The target was the translation initiation inhibitor from Hexamitidae.

Target sequence: MPTPTFLVCPDVVKFENVGQIAVVNGMVYLGGSVGIDKSGTLHKTLEEQTRQTFDNIRKCLEYANSGLDCIVSLNIFLSTSLSDSEEARFNELYREVFCTPATRPCRCCVRAQLQEGLLVEVVNVVAAQK

Starting nanobody, numbered sequentially: QVQLQESGGGLVMTGGSLRLSCAVSGRSLDKLAVAWFRQAPGKEREFVSGMLMRFGAMYSADSVKDRFTISRDKTKNTVYLQMNSLKPEDTAVYYCAAVARPVGRKGVDPEEWDYWGQGTQVTVSS

Structure prediction before any mutation:
């Protein structure tokens, strides 16, 4: 009976109530990821938060012997405060992260009221281990 | 007006453990960021570990990230630093610090923090 192994990547901010990385049956599951860096800084702009969020995801996945190119699925929460042009900018950045269209992860993207200051949160990242 | 009081310091042998406390008064923890800093003799004050209370986000300096854990007790309005596997180079006065605004890009910089405790001495002997 497989039991998940929980890991903490030392180079990524950790949240008190959130398991950061879980590994079970060759699959990696991440807790929610946001634009707060290792020094505790919440970046101010959507672009900075988006880049930091995916850098955090990449580091967590690599720590678990996975990678951005191994992501099966993810969900995106964009703040209800964002304009249509800001959402378009997020998608431009997203396509930079996942630059090969044929292998982009399964995705759902919605608007949500996020905790104060957060513009983007990427949740339910599931990836295969290499 | 935020006031901070550290306690829990003392003398401990290499490999030992201590738990520092930072009692916060004047404001609820949920409105603050709190961090621990330390200053060894003849050295500058350096960041140890911090927590953004609103998010529960925790971050630590590379030198301590596998050994020190920051935590809190909301009912006591208190922040803790659990220090395990202590080494002589951990000897320092430990300060807690707080700020009631978002911490900027230089959250490890002592100048970004508005409120400070008096400090508690930690001494790790060989």
């Amino acid at each position: 009976m497989p039991t998940p192994t929980f890991l903490v990547c030392p180079d990524v901010v950790k949240f008190e109530n959130v398991g950061q990385i879980a590994v079970v049956n060759g699959m990696v599951y991440l807790g929610g990821s946001v634009g707060i860096d290792k020094s505790g800084t919440l970046h101010k702009t959507l672009e900075e938060q988006t880049r930091q969020t995916f850098d955090n995801i990449r580091k967590c996945l690599e720590y678990a012997n996975s990678g951005l190119d191994c992501i099966v699925s993810l969900n995106i929460f964009l703040s209800t405060s964002l304009s249509d042009s800001e959402e378009a900018r997020f998608n431009e950045l997203y396509r930079e992260v996942f630059c090969t269209p044929a292998t982009r992860p399964c995705r759902c993207c919605v608007r949500a009221q996020l905790q104060e200051g957060l513009l983007v949160e990427v949740v339910n990242v599931v990836a295969a281990q290499k | 007006q935020v006031q901070l009081q550290e306690s829990g310091g003392g003398l401990v042998m290499t490999g030992g453990s201590l738990r520092l406390s930072c009692a916060v008064s004047g404001r609820s923890l949920d409105k603050l960021a709190v961090a621990w800093f330390r200053q060894a003799p003849g050295k500058e004050r350096e960041f140890v570990s911090g927590m953004l209370m609103r998010f529960g986000a925790m971050y630590s300096a590379d030198s301590v990230k596998d050994r020190f854990t920051i935590s809190r007790d909301k009912t006591k309005n208190t922040v803790y630093l659990q220090m395990n596997s202590l080494k002589p180079e951990d000897t320092a006065v430990y300060y807690c610090a707080a700020v009631a605004r978002p911490v900027g890009r230089k959250g490890v910089d002592p100048e970004e923090w508005d409120y400070w405790g008096q400090g508690t001495q930690v001494t790790v002997s060989s």

All structures, and all verdicts on whether a mutation helped, hurt or preserved binding, came from computation rather than measurement.

## Mutant 1: positions 52 and 55

The nanobody's CDR2 received L to G at position 52 and F to V at position 55. L52 had grazed the target's G40, while F55 had nestled against its I36, L42, Q115 and L118. The mutant was predicted to bind worse than the starting design, which remained the running best. It could not be placed reliably on the target. Valine probably covered less of that largely hydrophobic patch, though glycine may also have loosened the loop.

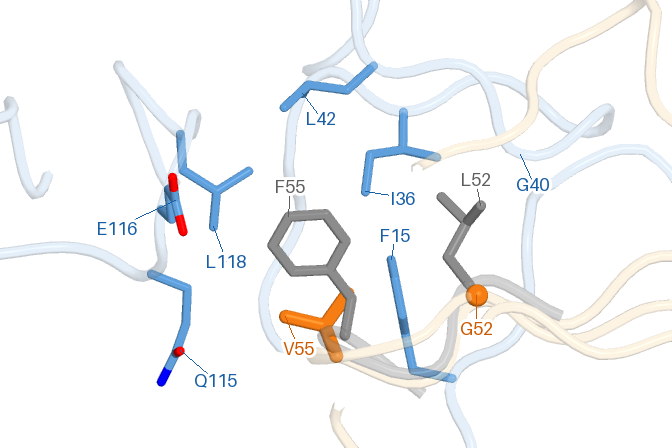
F55V and L52G near the target's I36, G40, L42 and L118, with old side chains gray, new ones orange and target residues blue. Dashes in these pictures mark polar contacts in a single prediction; only those that persist from model to model count as bonds in the text.

## Mutant 2: positions 54 and 59

Next came R to K at position 54 and Y to N at position 59, both in CDR2. R54 had formed a salt bridge with the target's E116, and Y59 had rested on its S39 and G40. Predicted affinity was lower, and no dependable binding mode emerged. Lysine kept the charge without arginine's broad hydrogen-bonding group, and asparagine lacked the ring, so either could have been responsible.

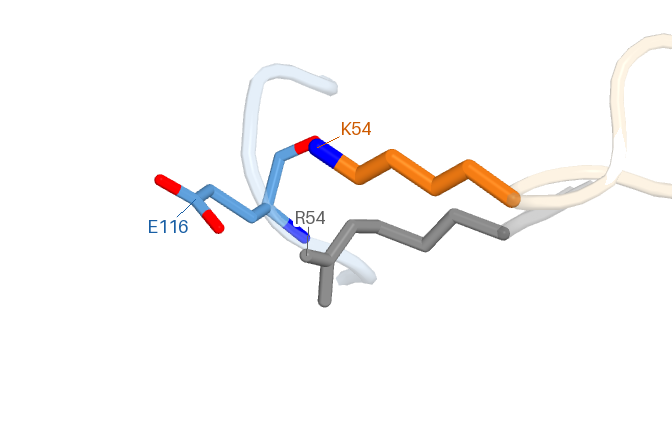
R54K beside the target's E116.

## Mutant 3: position 57

This CDR2 mutation was A to H at position 57, where alanine had touched the target's F15. The mutant was far inferior by the score, and its placement was uncertain. The binder's neighboring G56 and M58 had made backbone hydrogen bonds to the target, so a ring between them probably pushed closely paired chains apart.

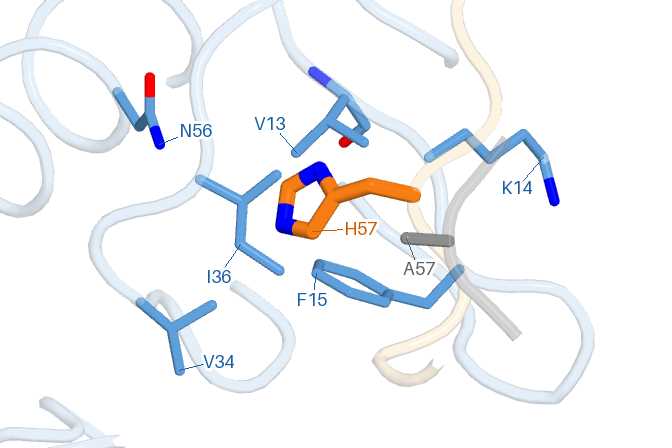
A57H laid onto the earlier design's pose, near the target's V13, K14, F15 and I36.

## Mutant 4: position 57

The same alanine, against the target's F15, underwent A to E at position 57. This was predicted to impair binding severely, and no credible complex was found. Glutamate likely brought both excess length and a charge into a snug, nonpolar spot.

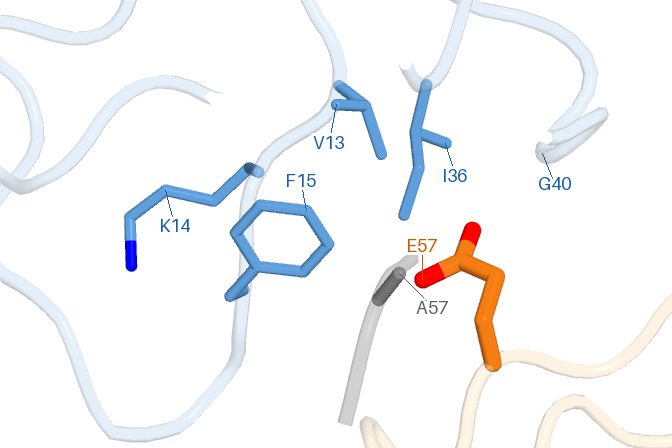
A57E with the target's V13, K14, F15 and I36.

## Mutant 5: positions 101 and 104

CDR3 received R to F at position 101 and G to E at position 104. R101 had lacked a steady partner, and G104 had made a backbone hydrogen bond to the target's T41. Predicted affinity was much higher, making this the running best.

F101 brushed the target's L42 and E116. E104 paired backbones with the target's L42, lay against H43 and K44 and hydrogen-bonded to the K44 backbone, though it also approached the like-charged E48. The binder's V103 gained contact with target K44, while its M51 left E16 and its K65 lost a salt bridge to D11. CDR3 seemed to have settled differently, but this mutant alone could not show which mutation mattered.

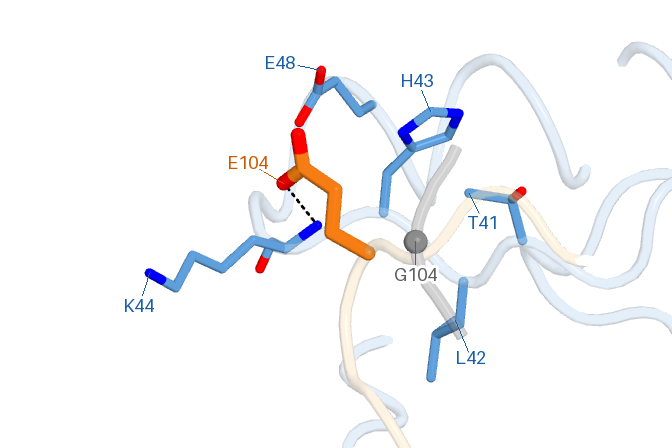
G104E alongside the target's L42, H43, K44 and E48.

## Mutant 6: positions 58 and 101

M to I at position 58 in CDR2 was combined with F to N at position 101 in CDR3. M58 had paired backbones with the target's K14 and leaned on K14 and E16; F101 had skimmed its L42 and E116. The modelled interface deteriorated.

I58 kept K14 but missed E16, and N101 found no lasting partner. The binder's R54 gained a hydrogen bond to the target's E116 backbone, but its L52, K65 and V103 lost packing contacts. Both mutations plausibly reduced nonpolar coverage.

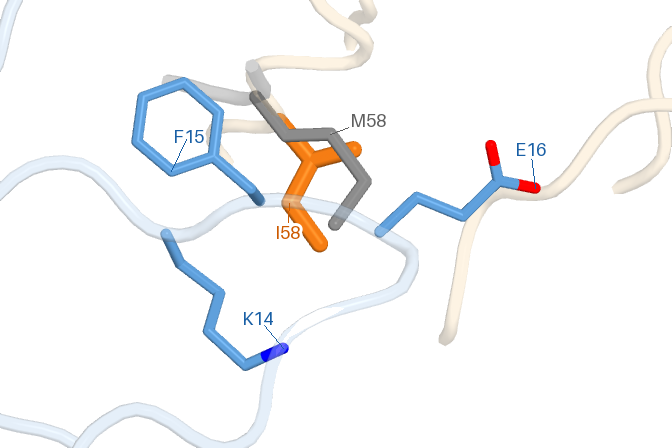
M58I next to the target's K14, F15 and E16.

## Mutant 7: position 57

A to G at position 57 removed the methyl group that had met the target's F15. The mutant was predicted to bind far worse than the running best and had no trustworthy pose. Avoiding bulk was apparently not enough: glycine may have left a gap and made the strand too flexible.

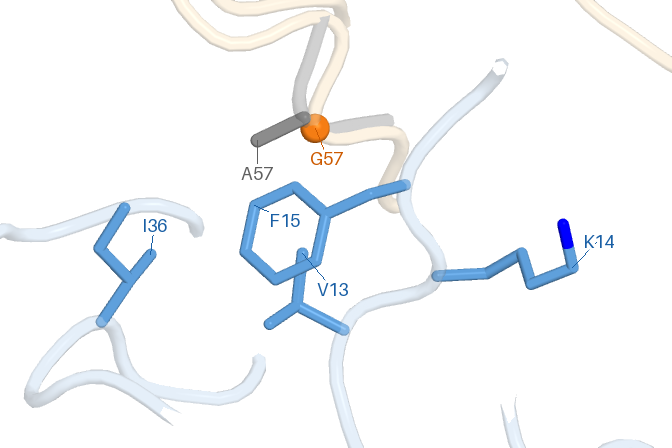
A57G near the target's V13, K14, F15 and I36.

## Mutant 8: position 58

M to Y at position 58 replaced the methionine lying along the target's K14 and E16. The result was inferior by the score. Tyrosine kept those contacts and the backbone bond and also reached the target's F15, while the binder's V103 lost target K44. The local contacts did not explain the decline, although flexible methionine may have fitted more easily than a ring or a branched chain.

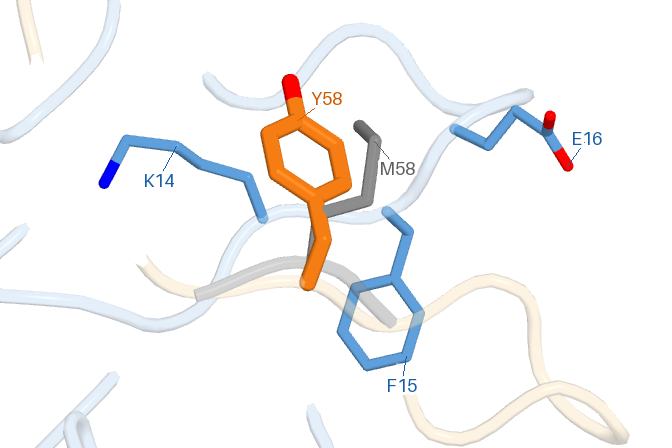
M58Y against the target's K14, F15 and E16.

## Mutant 9: position 104

E to G at position 104 restored the original CDR3 residue. The glutamate had bonded to the backbones of the target's L42 and K44, touched H43 and sat near E48. The reversion was predicted to improve binding and became the running best.

G104 kept only the backbone pairing with target L42, and the binder's M51 regained target E16. Relief of repulsion from E48, or glycine's backbone freedom, may have helped. Since only F101 now differed from the start, the gain in mutant 5 could be credited to that phenylalanine.

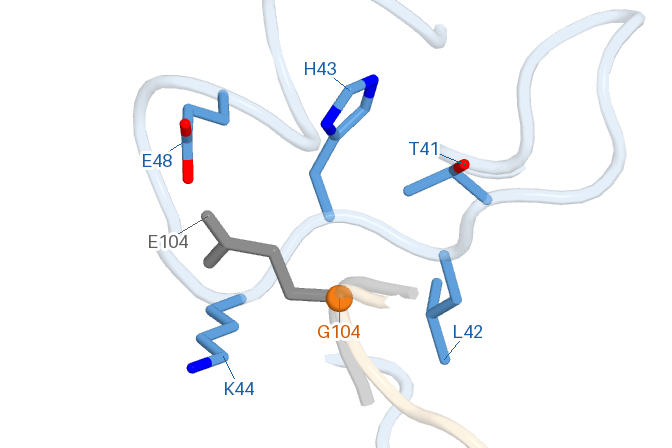
E104G with the target's L42, H43, K44 and E48.

## Mutant 10: position 103

In CDR3, V to I at position 103 enlarged a side chain that had rested against the target's K44. Predicted affinity was essentially unchanged, so valine stayed. Isoleucine touched the target's L42 as well as K44, suggesting room for an extra carbon but little reward for it.

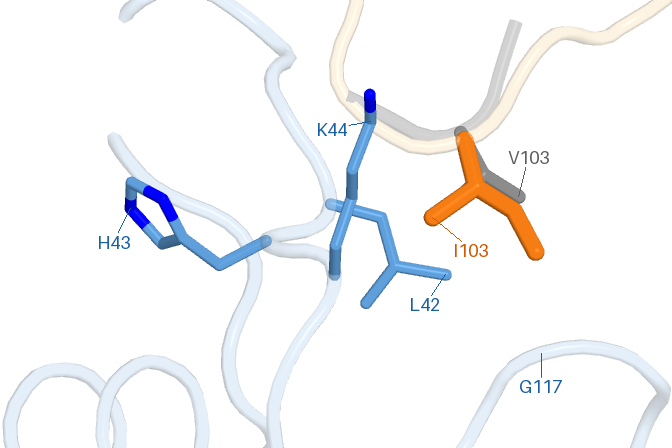
V103I beside the target's L42 and K44.

## Mutant 11: positions 57 and 58

A to L at position 57 came with M to E at position 58. The old residues had contacted the target's F15 and its K14 and E16, respectively. The modelled interface deteriorated sharply, leaving no reliable pose. Leucine may have been too large despite being nonpolar, and glutamate may have been repelled by target E16; their effects could not be separated.

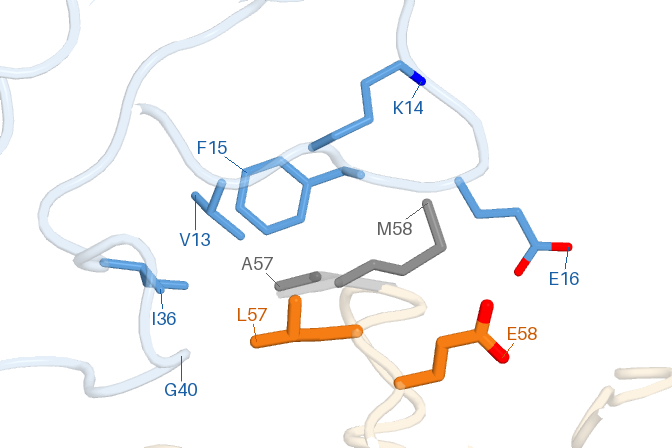
A57L and M58E near the target's K14, F15 and E16.

## Mutant 12: positions 108 and 113

The CDR3 mutations were V to D at position 108 and W to Y at position 113. V108 had touched the target's S39, whereas W113 had no consistent contact. This mutant was superior by the score, and both mutations passed into the running best.

D108 stayed against target S39 and added a backbone-to-backbone hydrogen bond with it. Y113 still had no steady partner, and the binder's M51 lost target E16. Aspartate often favors turns and may have aligned the backbone, but an indirect effect of Y113 remained possible.

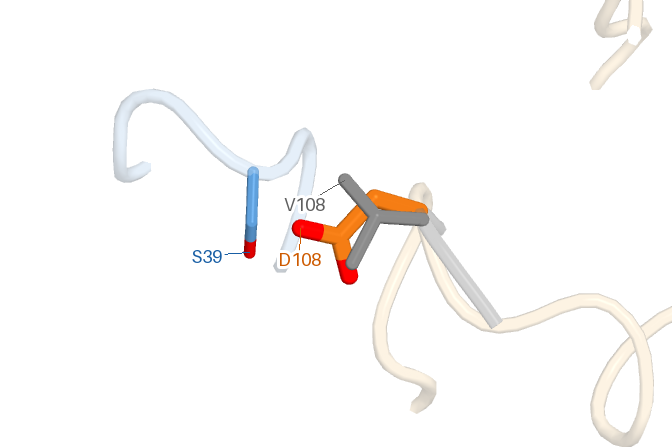
V108D at the target's S39.

## Mutant 13: position 102

P to V at position 102 altered a CDR3 residue with no stable target contact. The mutant was predicted to bind better and took over as the running best. Valine made no stable contact either, but the binder's R54 gained a backbone hydrogen bond to target Q115, its Y59 reached K38, and its framework R72 settled against E16. Removing proline's constraint may have let the whole nanobody seat more comfortably.

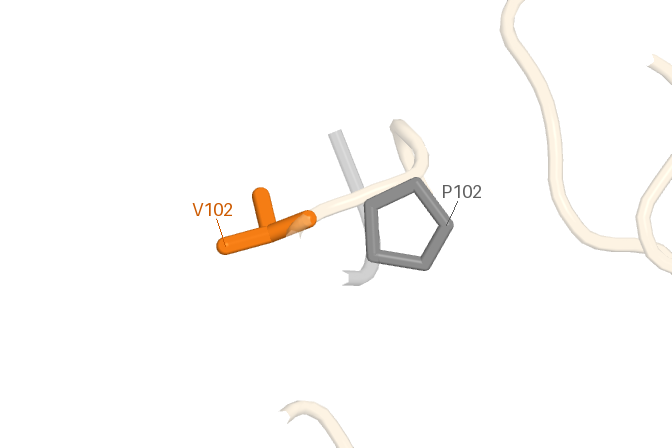
P102V, with no target residue close enough to be drawn.

## Mutant 14: positions 104 and 108

G to R at position 104 was paired with D to Q at position 108. These CDR3 residues had made backbone pairings with the target's L42 and S39, respectively. Predicted affinity was far lower.

R104 kept its backbone bond and lay against target K44, while Q108 touched S39 without the hydrogen bond. The binder's R54 and Y59 lost their links to target Q115 and K38. Arginine beside a lysine may have been unfavorable, as may the weakened attachment at S39.

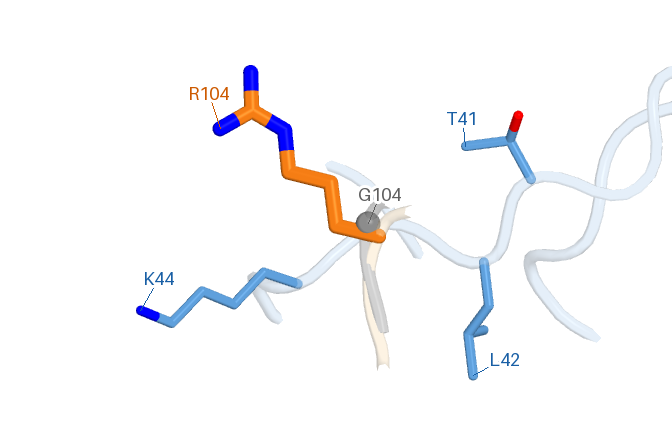
G104R near the target's T41, L42 and K44.

## Mutant 15: positions 101 and 107

CDR3 received F to N at position 101 and G to L at position 107. F101 had by then settled against the target's L42, and G107 had paired backbones with its S39. The combination was predicted to impair binding.

N101 had no steady contact, and L107 touched target G40 but lost the S39 bond. The binder's R105 gained a backbone bond to target T41, while its R54, Y59 and V103 each lost contact. Either losing the ring or replacing a flexible glycine could have unsettled the loop.

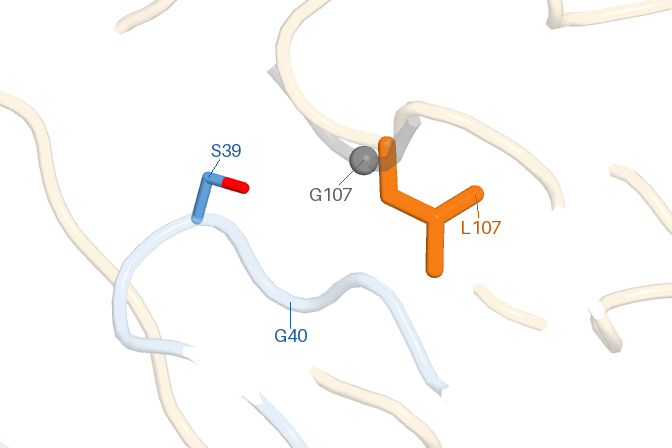
G107L by the target's S39 and G40.

## Mutant 16: position 105

R to K at position 105 changed a CDR3 residue that only grazed the target's G40 and T41. The score rated the two designs about equal, and arginine was retained. Lysine made the same faint contacts, consistent with a peripheral position.

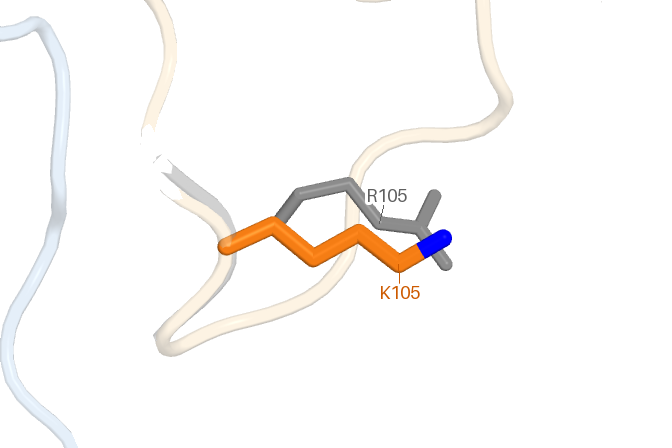
R105K, with no target residue near enough to be drawn.

## Mutant 17: position 57

A to S at position 57 added a hydroxyl to the alanine facing the target's F15. The mutant was predicted to bind worse. Unlike the other replacements here, serine preserved a defined pose and the F15 contact. Its size probably fitted, while its polarity suited the site less well.

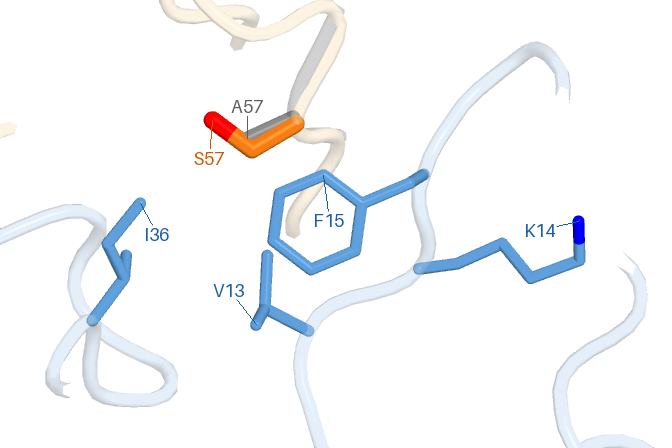
A57S with the target's V13, K14, F15 and I36.

## Mutant 18: position 108

D to Q at position 108 was tested alone, replacing the aspartate that had touched and paired backbones with the target's S39. The modelled interface deteriorated.

Q108 still touched S39, but both it and the binder's G107 lost their backbone bonds there. The binder's Y59 also lost target K38, although its R105 gained a bond to T41. Aspartate therefore seemed to support the local turn. The decline was smaller than in mutant 14, suggesting that R104 had added its own penalty.

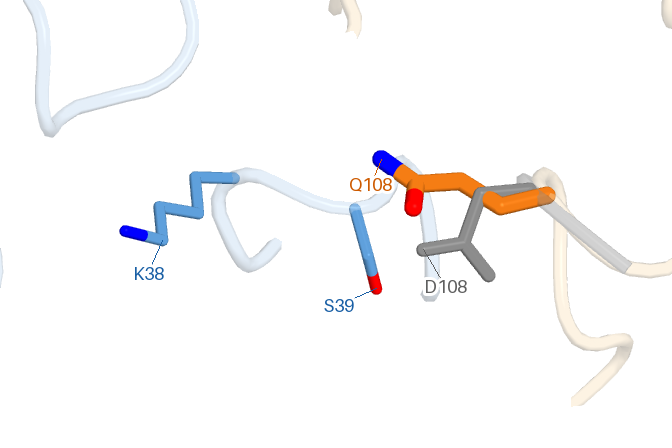
D108Q near the target's K38 and S39.

## The final design

Mutant 13 was the best overall, with a confidently modelled interface and much higher predicted affinity than the start. It carried F101, V102, D108 and Y113, all in CDR3.

Final sequence: QVQLQESGGGLVMTGGSLRLSCAVSGRSLDKLAVAWFRQAPGKEREFVSGMLMRFGAMYSADSVKDRFTISRDKTKNTVYLQMNSLKPEDTAVYYCAAVAFVVGRKGDDPEEYDYWGQGTQVTVSS

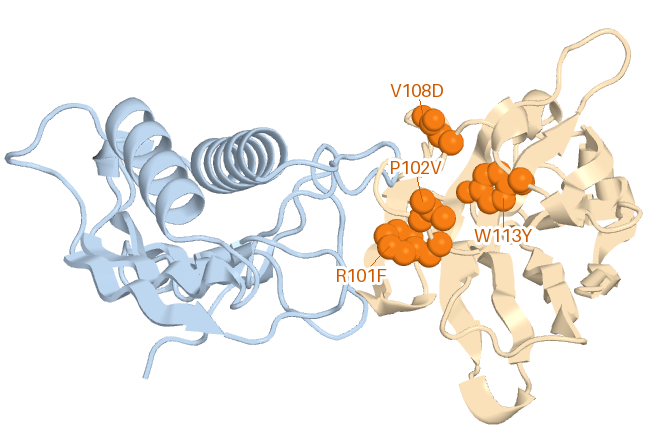
The whole final complex, with the target pale blue, the binder pale orange and side chains differing from the start as orange spheres.

The predictions favored an intact CDR2, with G56 and M58 pairing backbones with the target's E16 and K14. Between them, position 57 needed alanine's small, nonpolar side chain against target F15. Methionine was preferred at 58. The binder's F55 covered the hydrophobic patch around target I36, L42 and L118, and its Y59 lay along K38 to G40, though neither was mutated alone. Framework D62, K65 and R72 supplied untested salt bridges to target K38, D11 and E16.

In CDR3, the predictions favored phenylalanine at 101 against target L42, valine over proline at 102, and valine or isoleucine at 103. Glycine at 104 suited backbone pairing with target L42, as G107 and D108 did with S39. They argued against long, charged side chains at 104, glutamine at 108 and, above all, extra bulk, charge or glycine at 57.